# Reading a minibinder's interface with a cyanobacterial protein

The target is a putative restriction endonuclease domain-containing protein from Cyanobacteriota: MVTQLAPKVYTPKEYLALELEAENRHEFINGEIRQMAGGTTKYNELITNLSVLLKPTLRKQGKRFYSENVRLWIPIVNVFTYPDVMILAGEPIYYEESQTTITNPVVIFEVLSNSTRDYDQGQKFRFYRSLETLQEYVLVDQERCSVMVYQRENAKEWNLHILEEFSEVIRLKSVAVEVALPDIYDGVFNQ

The starting design is an 88-residue minibinder: GRTIKVRPTAAELLISAQESVDILEAFLSRELTKAQLRQKVKDQKKELAKLEEAFADLENPDPDVEARFNAAMERVRALIRQLEEKAQ

Backbone model:
């Protein structure tokens, strides 16, 4: 079969059908389908550390923690994506009758790579902040000790907290959880 | 660490307005039920109002960016009216 590349604008239904059969994850951005990059070992270590640090406390609070492979629907911008971590204040609210696609995160984490850094801070943040449930957006750099925490102040304004010292602590106000930077980065740099 | 108040720039608001045009054009080209169209109109009117307010709060925006933002917003309003017509 020779390449059948044609410019096509996909519907949500078409995307979801294709994604069900896909070997790799793809984002849907208002009709365009984009393949997502694979993770590194540093990425894997960071996601694992976040899961270990956050999930037990969140469960005691009746909150939900999802990492990887759970899809997010963002209706205002017509986007499906896979955030690295999503925290929900309660039970998931699903897209239609799906059990795979949620709509109501209060916290999102993204692990930055050099290839995604501009996207995660620009267009992707614009998508995420259209979600009325979202209160905090956390960017964790995999190449150095650097965490950016965007916290919603009101409908129009966010505060950005930039943490670059291992002595510092992420304070997630929306879910009343604190996580120390050395714990997040445990085993990541091996130096 | 340090804390920075984050407000959108004129360039960022222009990008958001242009994204709204693309989104509304995609909705117009699809077969949506009237209930779906009404919900999307409601959501997009809310987004329009947020963009208008955020741009109005800016001090001395670049005149070229402002002109392009205003043009994009005129297109957004026209597209919302078209969706409203389909929803009736």
């Amino acid at each position: 079969m020779v390449t059948q590349l044609a410019p096509k604008v996909y519907t949500p239904k078409e995307y979801l059908a294709l994604e069900l059969e896909a070997e790799n994850r793809h984002e849907f951005i208002n009709g365009e389908i984009r393949q997502m990059a694979g993770g590194t070992t540093k990425y894997n270590e960071l996601i694992t550390n976040l899961s270990v640090l956050l999930k037990p406390t969140l469960r005691k609070q009746g909150k939900r923690f999802y990492s990887e492979n759970v899809r997010l629907w963002i209706p205002i911008v017509n986007v499906f994506t896979y955030p690295d971590v999503m925290i929900l204040a309660g039970e998931p609210i699903y897209y239609e009758e799906s059990q795979t696609t949620i709509t109501n995160p209060v916290v999102i984490f993204e692990v930055l790579s050099n290839s995604t850094r501009d996207y995660d801070q620009g267009q992707k943040f614009r998508f995420y902040r259209s979600l009325e449930t979202l209160q905090e957006y956390v960017l964790v750099d995999q190449e150095r000790c650097s965490v950016m925490v965007y916290q919603r102040e009101n409908a129009k304004e966010w505060n950005l907290h930039i943490l670059e010292e291992f002595s510092e602590v992420i304070r997630l106000k929306s879910v009343a959880v604190e996580v120390a930077l050395p714990d997040i980065y445990d085993g990541v740099f091996n130096q | 660490g340090r804390t920075i108040k984050v407000r959108p720039t004129a360039a960022e608001l222009l990008i958001s307005a242009q994204e709204s045009v693309d989104i509304l054009e995609a909705f117009l080209s699809r077969e949506l039920t009237k209930a779906q169209l009404r919900q999307k109109v409601k959501d997009q009117k809310k987004e329009l109002a947020k963009l208008e307010e955020a741009f109005a709060d800016l001090e001395n925006p670049d005149p070229d960016v402002e002109a392009r933002f205003n043009a994009a917003m005129e297109r957004v309003r026209a597209l919302i009216r078209q969706l409203e017509e389909k929803a009736q």

The binder's opening strand pairs with the target strand running from E157 to I162. Its first helix reaches target residues R126, N30, V77 and N78, and its second lies alongside I76, E132 and K156.

Each candidate is compared with the parent, meaning the best design so far, and substitutions are always in the binder. All structures and binding effects here are computed, and would need experiments to confirm them.

## The paired strand and the helices beside it

If I introduce R2F, does binding go down?

Result: Yes, predicted binding drops sharply. In the parent, strand residue R2 shares a backbone hydrogen bond with target I162 and rests against it. With phenylalanine, the binder cannot be placed reliably on the target, so there are no new contacts to explain the loss.

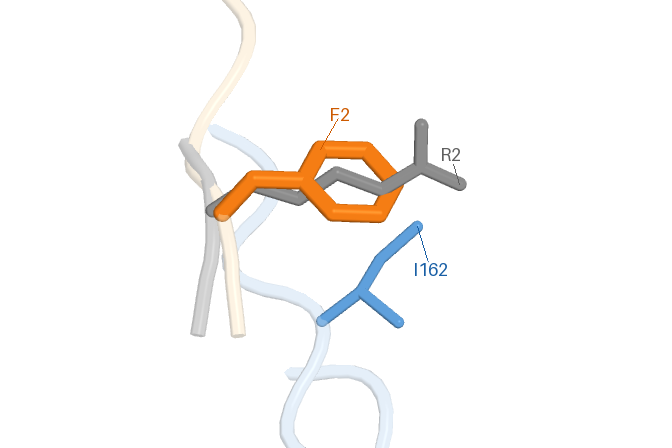
R2F beside target I162, with the old side chain in gray, the new one in orange and the target in blue. Only one of the repeated predictions is pictured each time, with dashes for its possible hydrogen bonds; a bond that most other predictions lack is treated as absent in the text.

Does V6N+E47W affect how the binder binds the target?

Result: It seems to: predicted binding weakens greatly. The parent's V6 nestles against target Y150, W158 and L160, while E47 on the second helix touches target I76. The candidate has no dependable bound structure. A polar amide plausibly suits that hydrophobic patch poorly, though the pair does not isolate it.

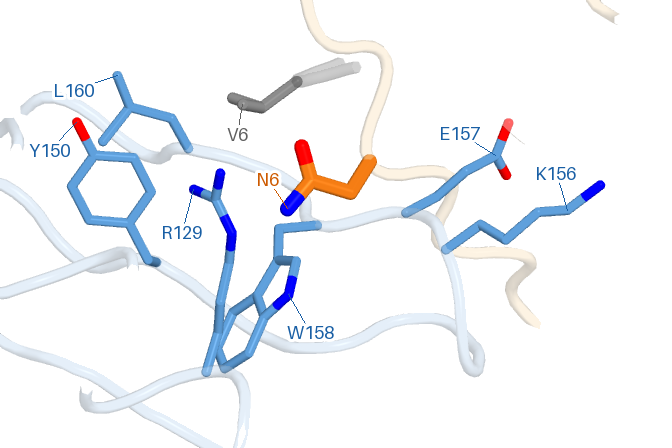
V6N, laid onto the parent's pose, near target Y150, W158 and L160.

Any binding benefit from I23V?

Result: Yes, a predicted benefit, and this candidate becomes the parent. On the first helix, isoleucine contacts target N30 and V77. Valine keeps both and adds N78. It is also branched and nonpolar but one carbon smaller, which may let the helix settle more comfortably.

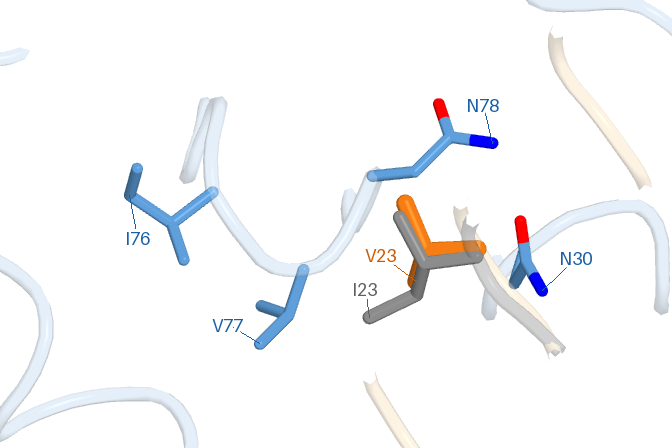
I23V among target N30, I76, V77 and N78.

Were the binder to carry R2E+K50N, how would it fare?

Result: Likely on par with the parent, which stays. E2 retains the backbone bond to target I162 but loses arginine's packing. On the second helix, N50 gives up lysine's salt bridge to target E132, while binder D43 and E53 lose touch with target I76 and K156, respectively. These losses do not explain the flat prediction.

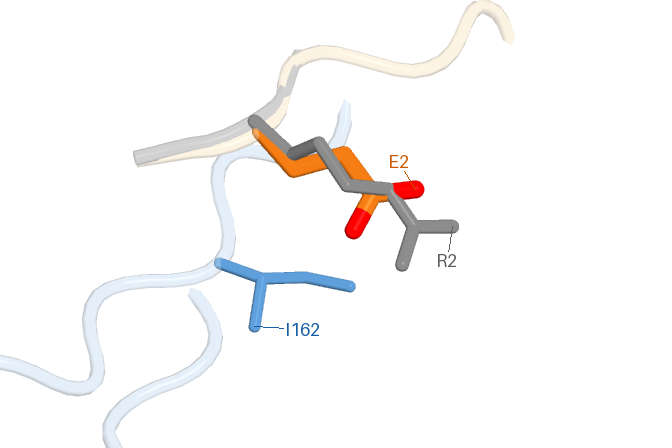
R2E next to target I162.

What's the call on R30Q+D43L: keep, cut, or indifferent?

Result: Keep; predicted binding improves, and both substitutions carry forward. Loop residue 30 leans on target T11 as either arginine or glutamine. On the second helix, residue 43 shifts its contact from target I76 to P75. Leucine may suit that nonpolar surface better than a charged aspartate does, but either substitution could be responsible.

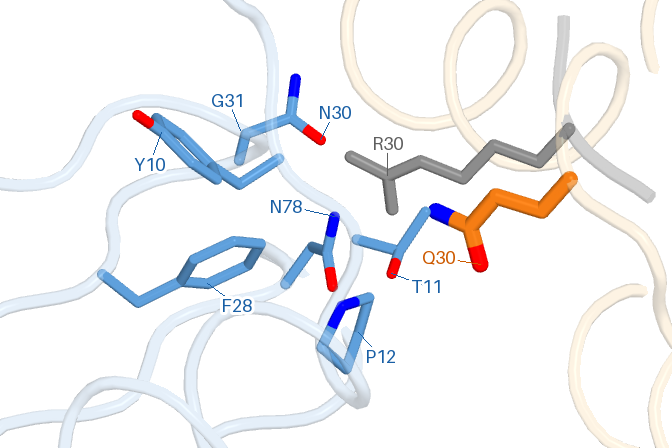
R30Q with nearby target residues, including T11, P12, N30 and N78.

Should I expect R7P+V23I to boost binding?

Result: No, expect a steep decline. The parent's R7, just past the strand, forms a salt bridge with target E157, and V23 meets target N30, V77 and N78. No trustworthy pose emerges for the candidate. Proline removes the charge and constrains the backbone, making it the likelier culprit, since the starting design docks with I23. It is not tested alone, however.

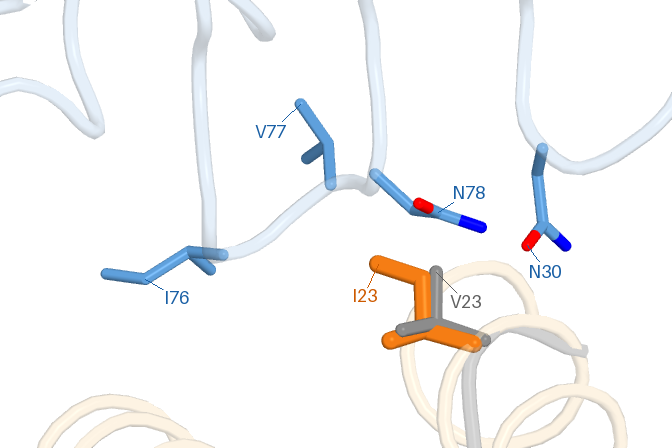
V23I, laid onto the parent's pose, beside target N30, I76, V77 and N78.

## The target surfaces around K156 and I76

If I introduce K50F+E53D, does binding go down?

Result: No, it is predicted to go up, and both substitutions join the parent. K50 has no stable partner in the preceding parent, whereas F50 lies against target A155 and K156. D53 preserves glutamate's packing and salt bridge with K156. Binder V6, P8 and A54 also pick up contacts with target L160, R129 and K156, respectively. Lysine has a hydrocarbon stem and a charged tip, so a ring and an acid may complement it together.

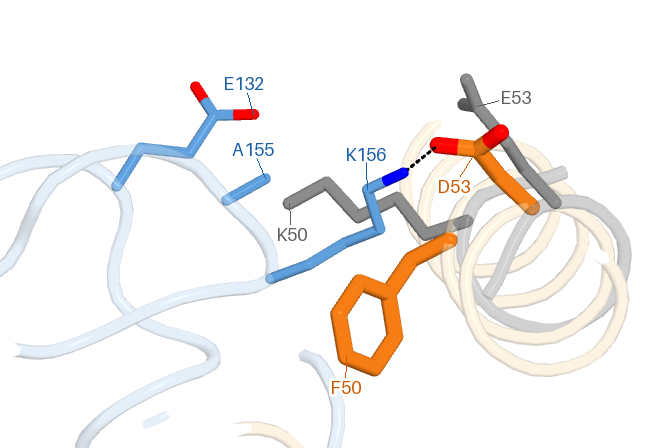
K50F+E53D near target E132, A155 and K156.

Does V6T+V23S make a difference to binding?

Result: It seems to: modelled binding weakens. T6 keeps the strand pairing and adds a hydrogen bond to the backbone of target W158, but loses valine's packing against W158 and L160. S23 still touches target V77, trading its N30 and N78 packing for hydrogen bonds to I76 and N78. Binder K40 gains bonds to the target backbone, while F27 leaves target N78. The new polar contacts apparently fail to repay the lost packing.

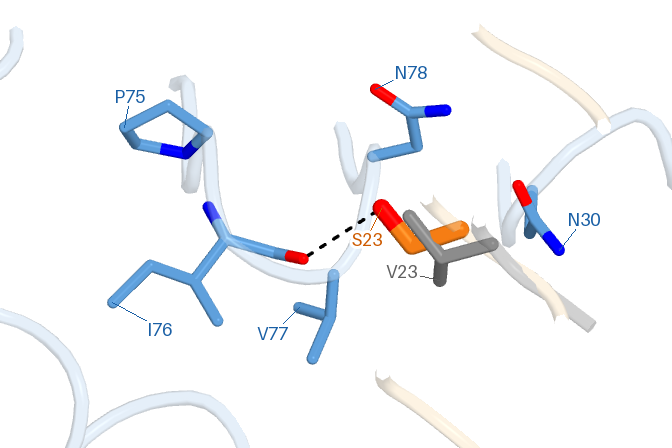
V23S among target N30, P75, I76, V77 and N78.

Is there any binding benefit from E47W+V65I?

Result: No predicted benefit, no harm, so the parent stands. W47 maintains glutamate's contact with target I76 and also reaches S130, and binder E12 gains a salt bridge to target R129. Position 65, on the third helix, has no lasting target contact either way. Tryptophan's being tolerated here points to V6N as the trouble in V6N+E47W.

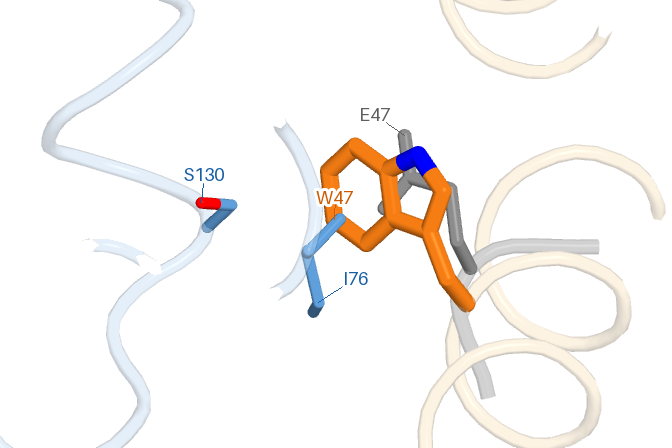
E47W beside target I76 and S130.

## The strand and the first helix

Were the binder to carry K5S, how would it compare?

Result: Its predicted binding is level with the parent's, and K5 stays. Lysine's salt bridge to target E157 becomes a hydrogen bond from serine. A small polar side chain appears to serve as well as a positive charge at this strand position.

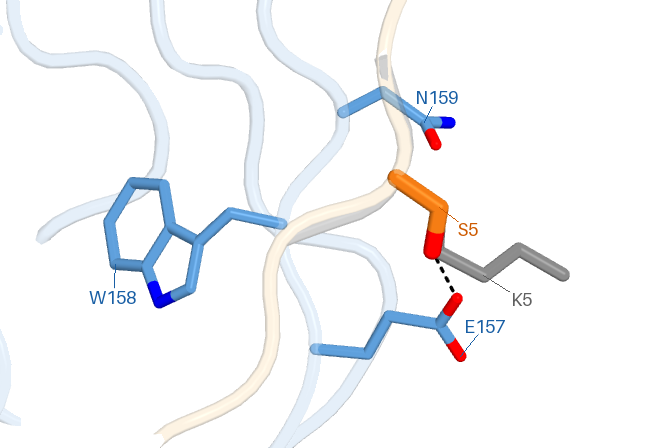
K5S alongside target E157, W158 and N159.

Keep, cut, or indifferent: where does R2N+A54E land?

Result: Cut; computed binding worsens. N2 holds the backbone bond to target I162 without arginine's packing, and E54, on the second helix, touches target K156 as alanine does. Binder R7 loses its salt bridge to target E157 and sits near the like-charged K156. Binder V6 and F50 also lose contact with target L160 and K156, respectively. The cost may lie in these disturbed neighbors.

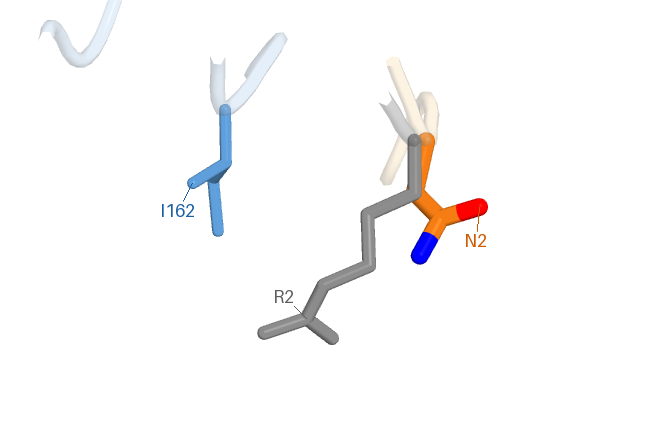
R2N next to target I162.

Should I expect A11P+I15A to strengthen binding?

Result: No, expect no change, and neither is adopted. Both positions lie early in the first helix. Residue 11 has no consistent target partner, and residue 15 only grazes target R126 before and after, so there is probably little to lose. Binder E19 gains a hydrogen bond to target Q123 without evident benefit.

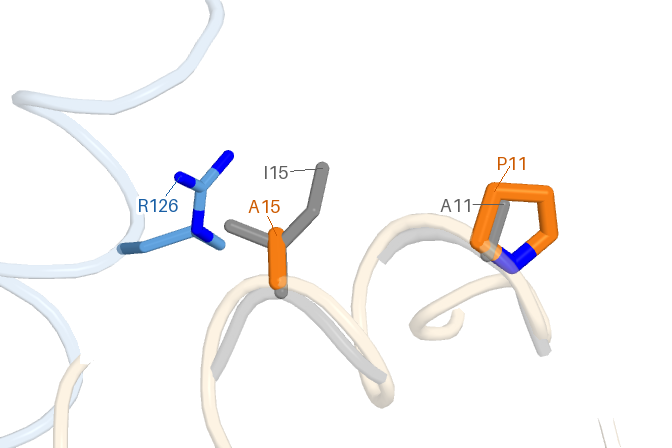
A11P+I15A shown with target R126.

If I introduce G1M+V23L, does binding fall?

Result: Yes, it drops in the prediction. M1 keeps glycine's backbone hydrogen bond to target E168 and adds packing against H161 and L163. L23 meets target N30, V77 and N78, just as valine does. Binder E19 and L43 gain contacts with target Q123 and I76, but binder D22 loses its backbone bond to target N30. Leucine's bulk may nudge the helix, although the contacts do not settle the cause.

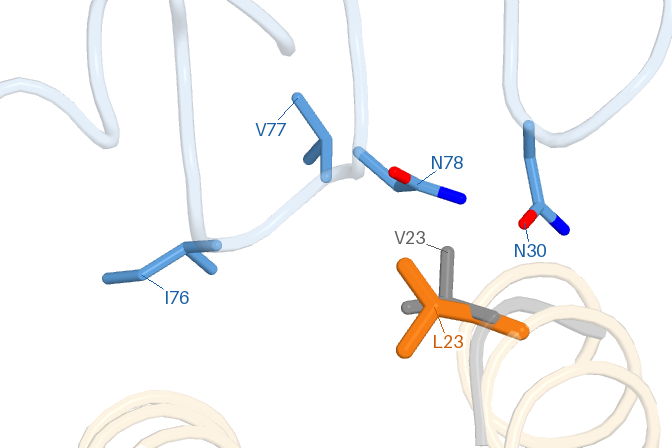
V23L among target N30, I76, V77 and N78.

## The K156 loop and its neighbors

Does A54D affect the binder's hold on the target?

Result: It seems to: predicted binding weakens. Alanine sits against target K156, whereas aspartate only brushes it and forms no salt bridge. Binder V6, P8 and F50 lose their respective contacts with target L160, R129 and K156. An acid beside a lysine sounds attractive, but close fit seems to matter more at this position.

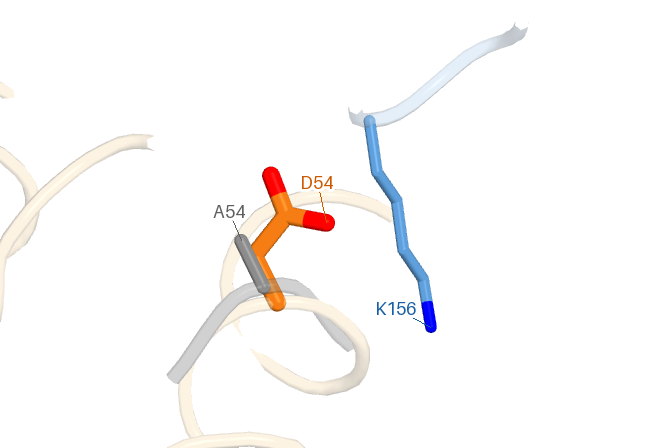
A54D beside target K156.

Any gain in binding from D22E+D57E?

Result: Neither gain nor harm is predicted, and the parent is retained. Residue 22 keeps its hydrogen bond to target N30, understandably for a bond made through the backbone. E57 preserves the salt bridge to target K156 and adds packing, while binder D53 loses both interactions with that lysine. The changes may simply cancel.

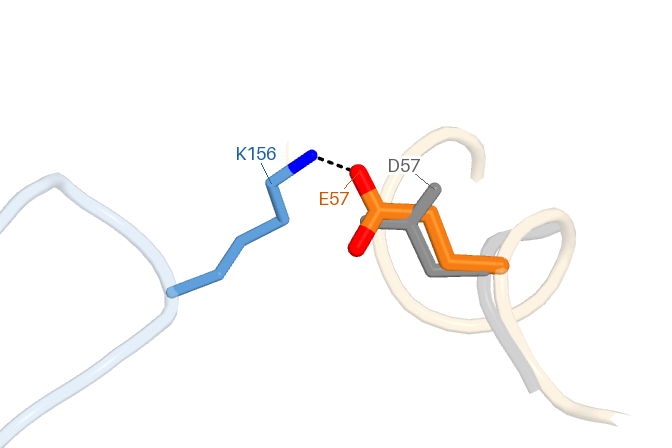
D57E beside target K156.

Were the binder to carry E19Q+F50Y, how would it fare against the target?

Result: Likely on par with the parent, so neither carries forward. Q19 exchanges a salt bridge to target R126 for packing against V77 and F127. Y50 keeps the ring's contacts with target A155 and K156 and extends to R129. That arginine gains a salt bridge with binder E47 but loses touch with binder P8. It looks like an even trade.

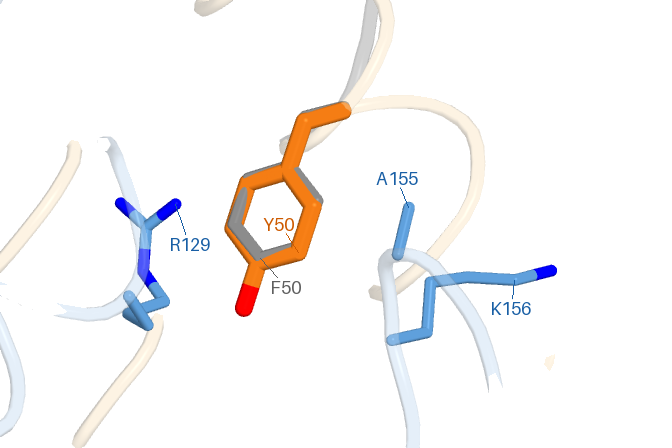
F50Y near target R129, A155 and K156.

## What the target wants from a binder

The best design carries I23V+R30Q+D43L+K50F+E53D. Its predicted binding is far better than the starting design's, and its interface is modelled with confidence.

Its sequence is: GRTIKVRPTAAELLISAQESVDVLEAFLSQELTKAQLRQKVKLQKKELAFLEDAFADLENPDPDVEARFNAAMERVRALIRQLEEKAQ

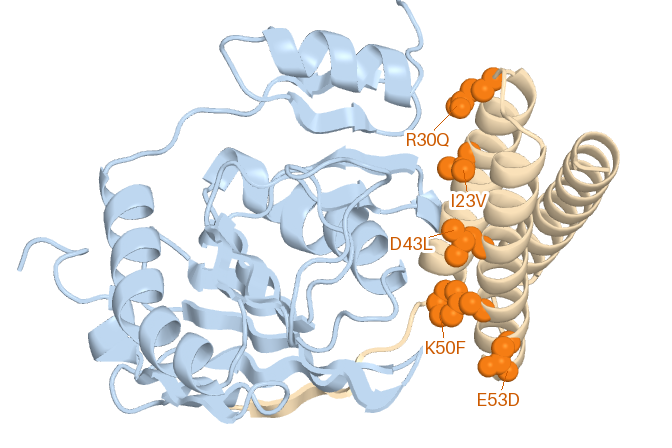
The whole final complex, with the target in pale blue, the binder in pale orange and side chains that differ from the start as orange spheres.

The predictions favor a binder strand whose positions 2, 4 and 6 pair with target I162, L160 and W158. Valine at 6 supplies hydrophobic packing, and arginine at 7 meets target E157. Candidates with a polar residue at 6 or proline at 7 fare worse, though each carries a second substitution. Position 2 tolerates glutamate in one pairing, but phenylalanine there is strongly disfavored.

Against target N30, V77 and N78, the predictions favor a compact nonpolar residue at binder position 23. Valine beats isoleucine directly, and the pairs containing serine or leucine both lose ground. Leucine at 43, against target P75, is favored together with glutamine at 30.

Around target K156, the favored arrangement is an aromatic ring at binder position 50, acids at 53 and 57, and a small alanine at 54, where an acid is best avoided. Binder positions 5, 11, 15, 19, 22, 47 and 65 appear more forgiving of the substitutions tried. Overall, the predictions favor well-fitted packing, and extra hydrogen bonds or salt bridges do not reliably improve on it.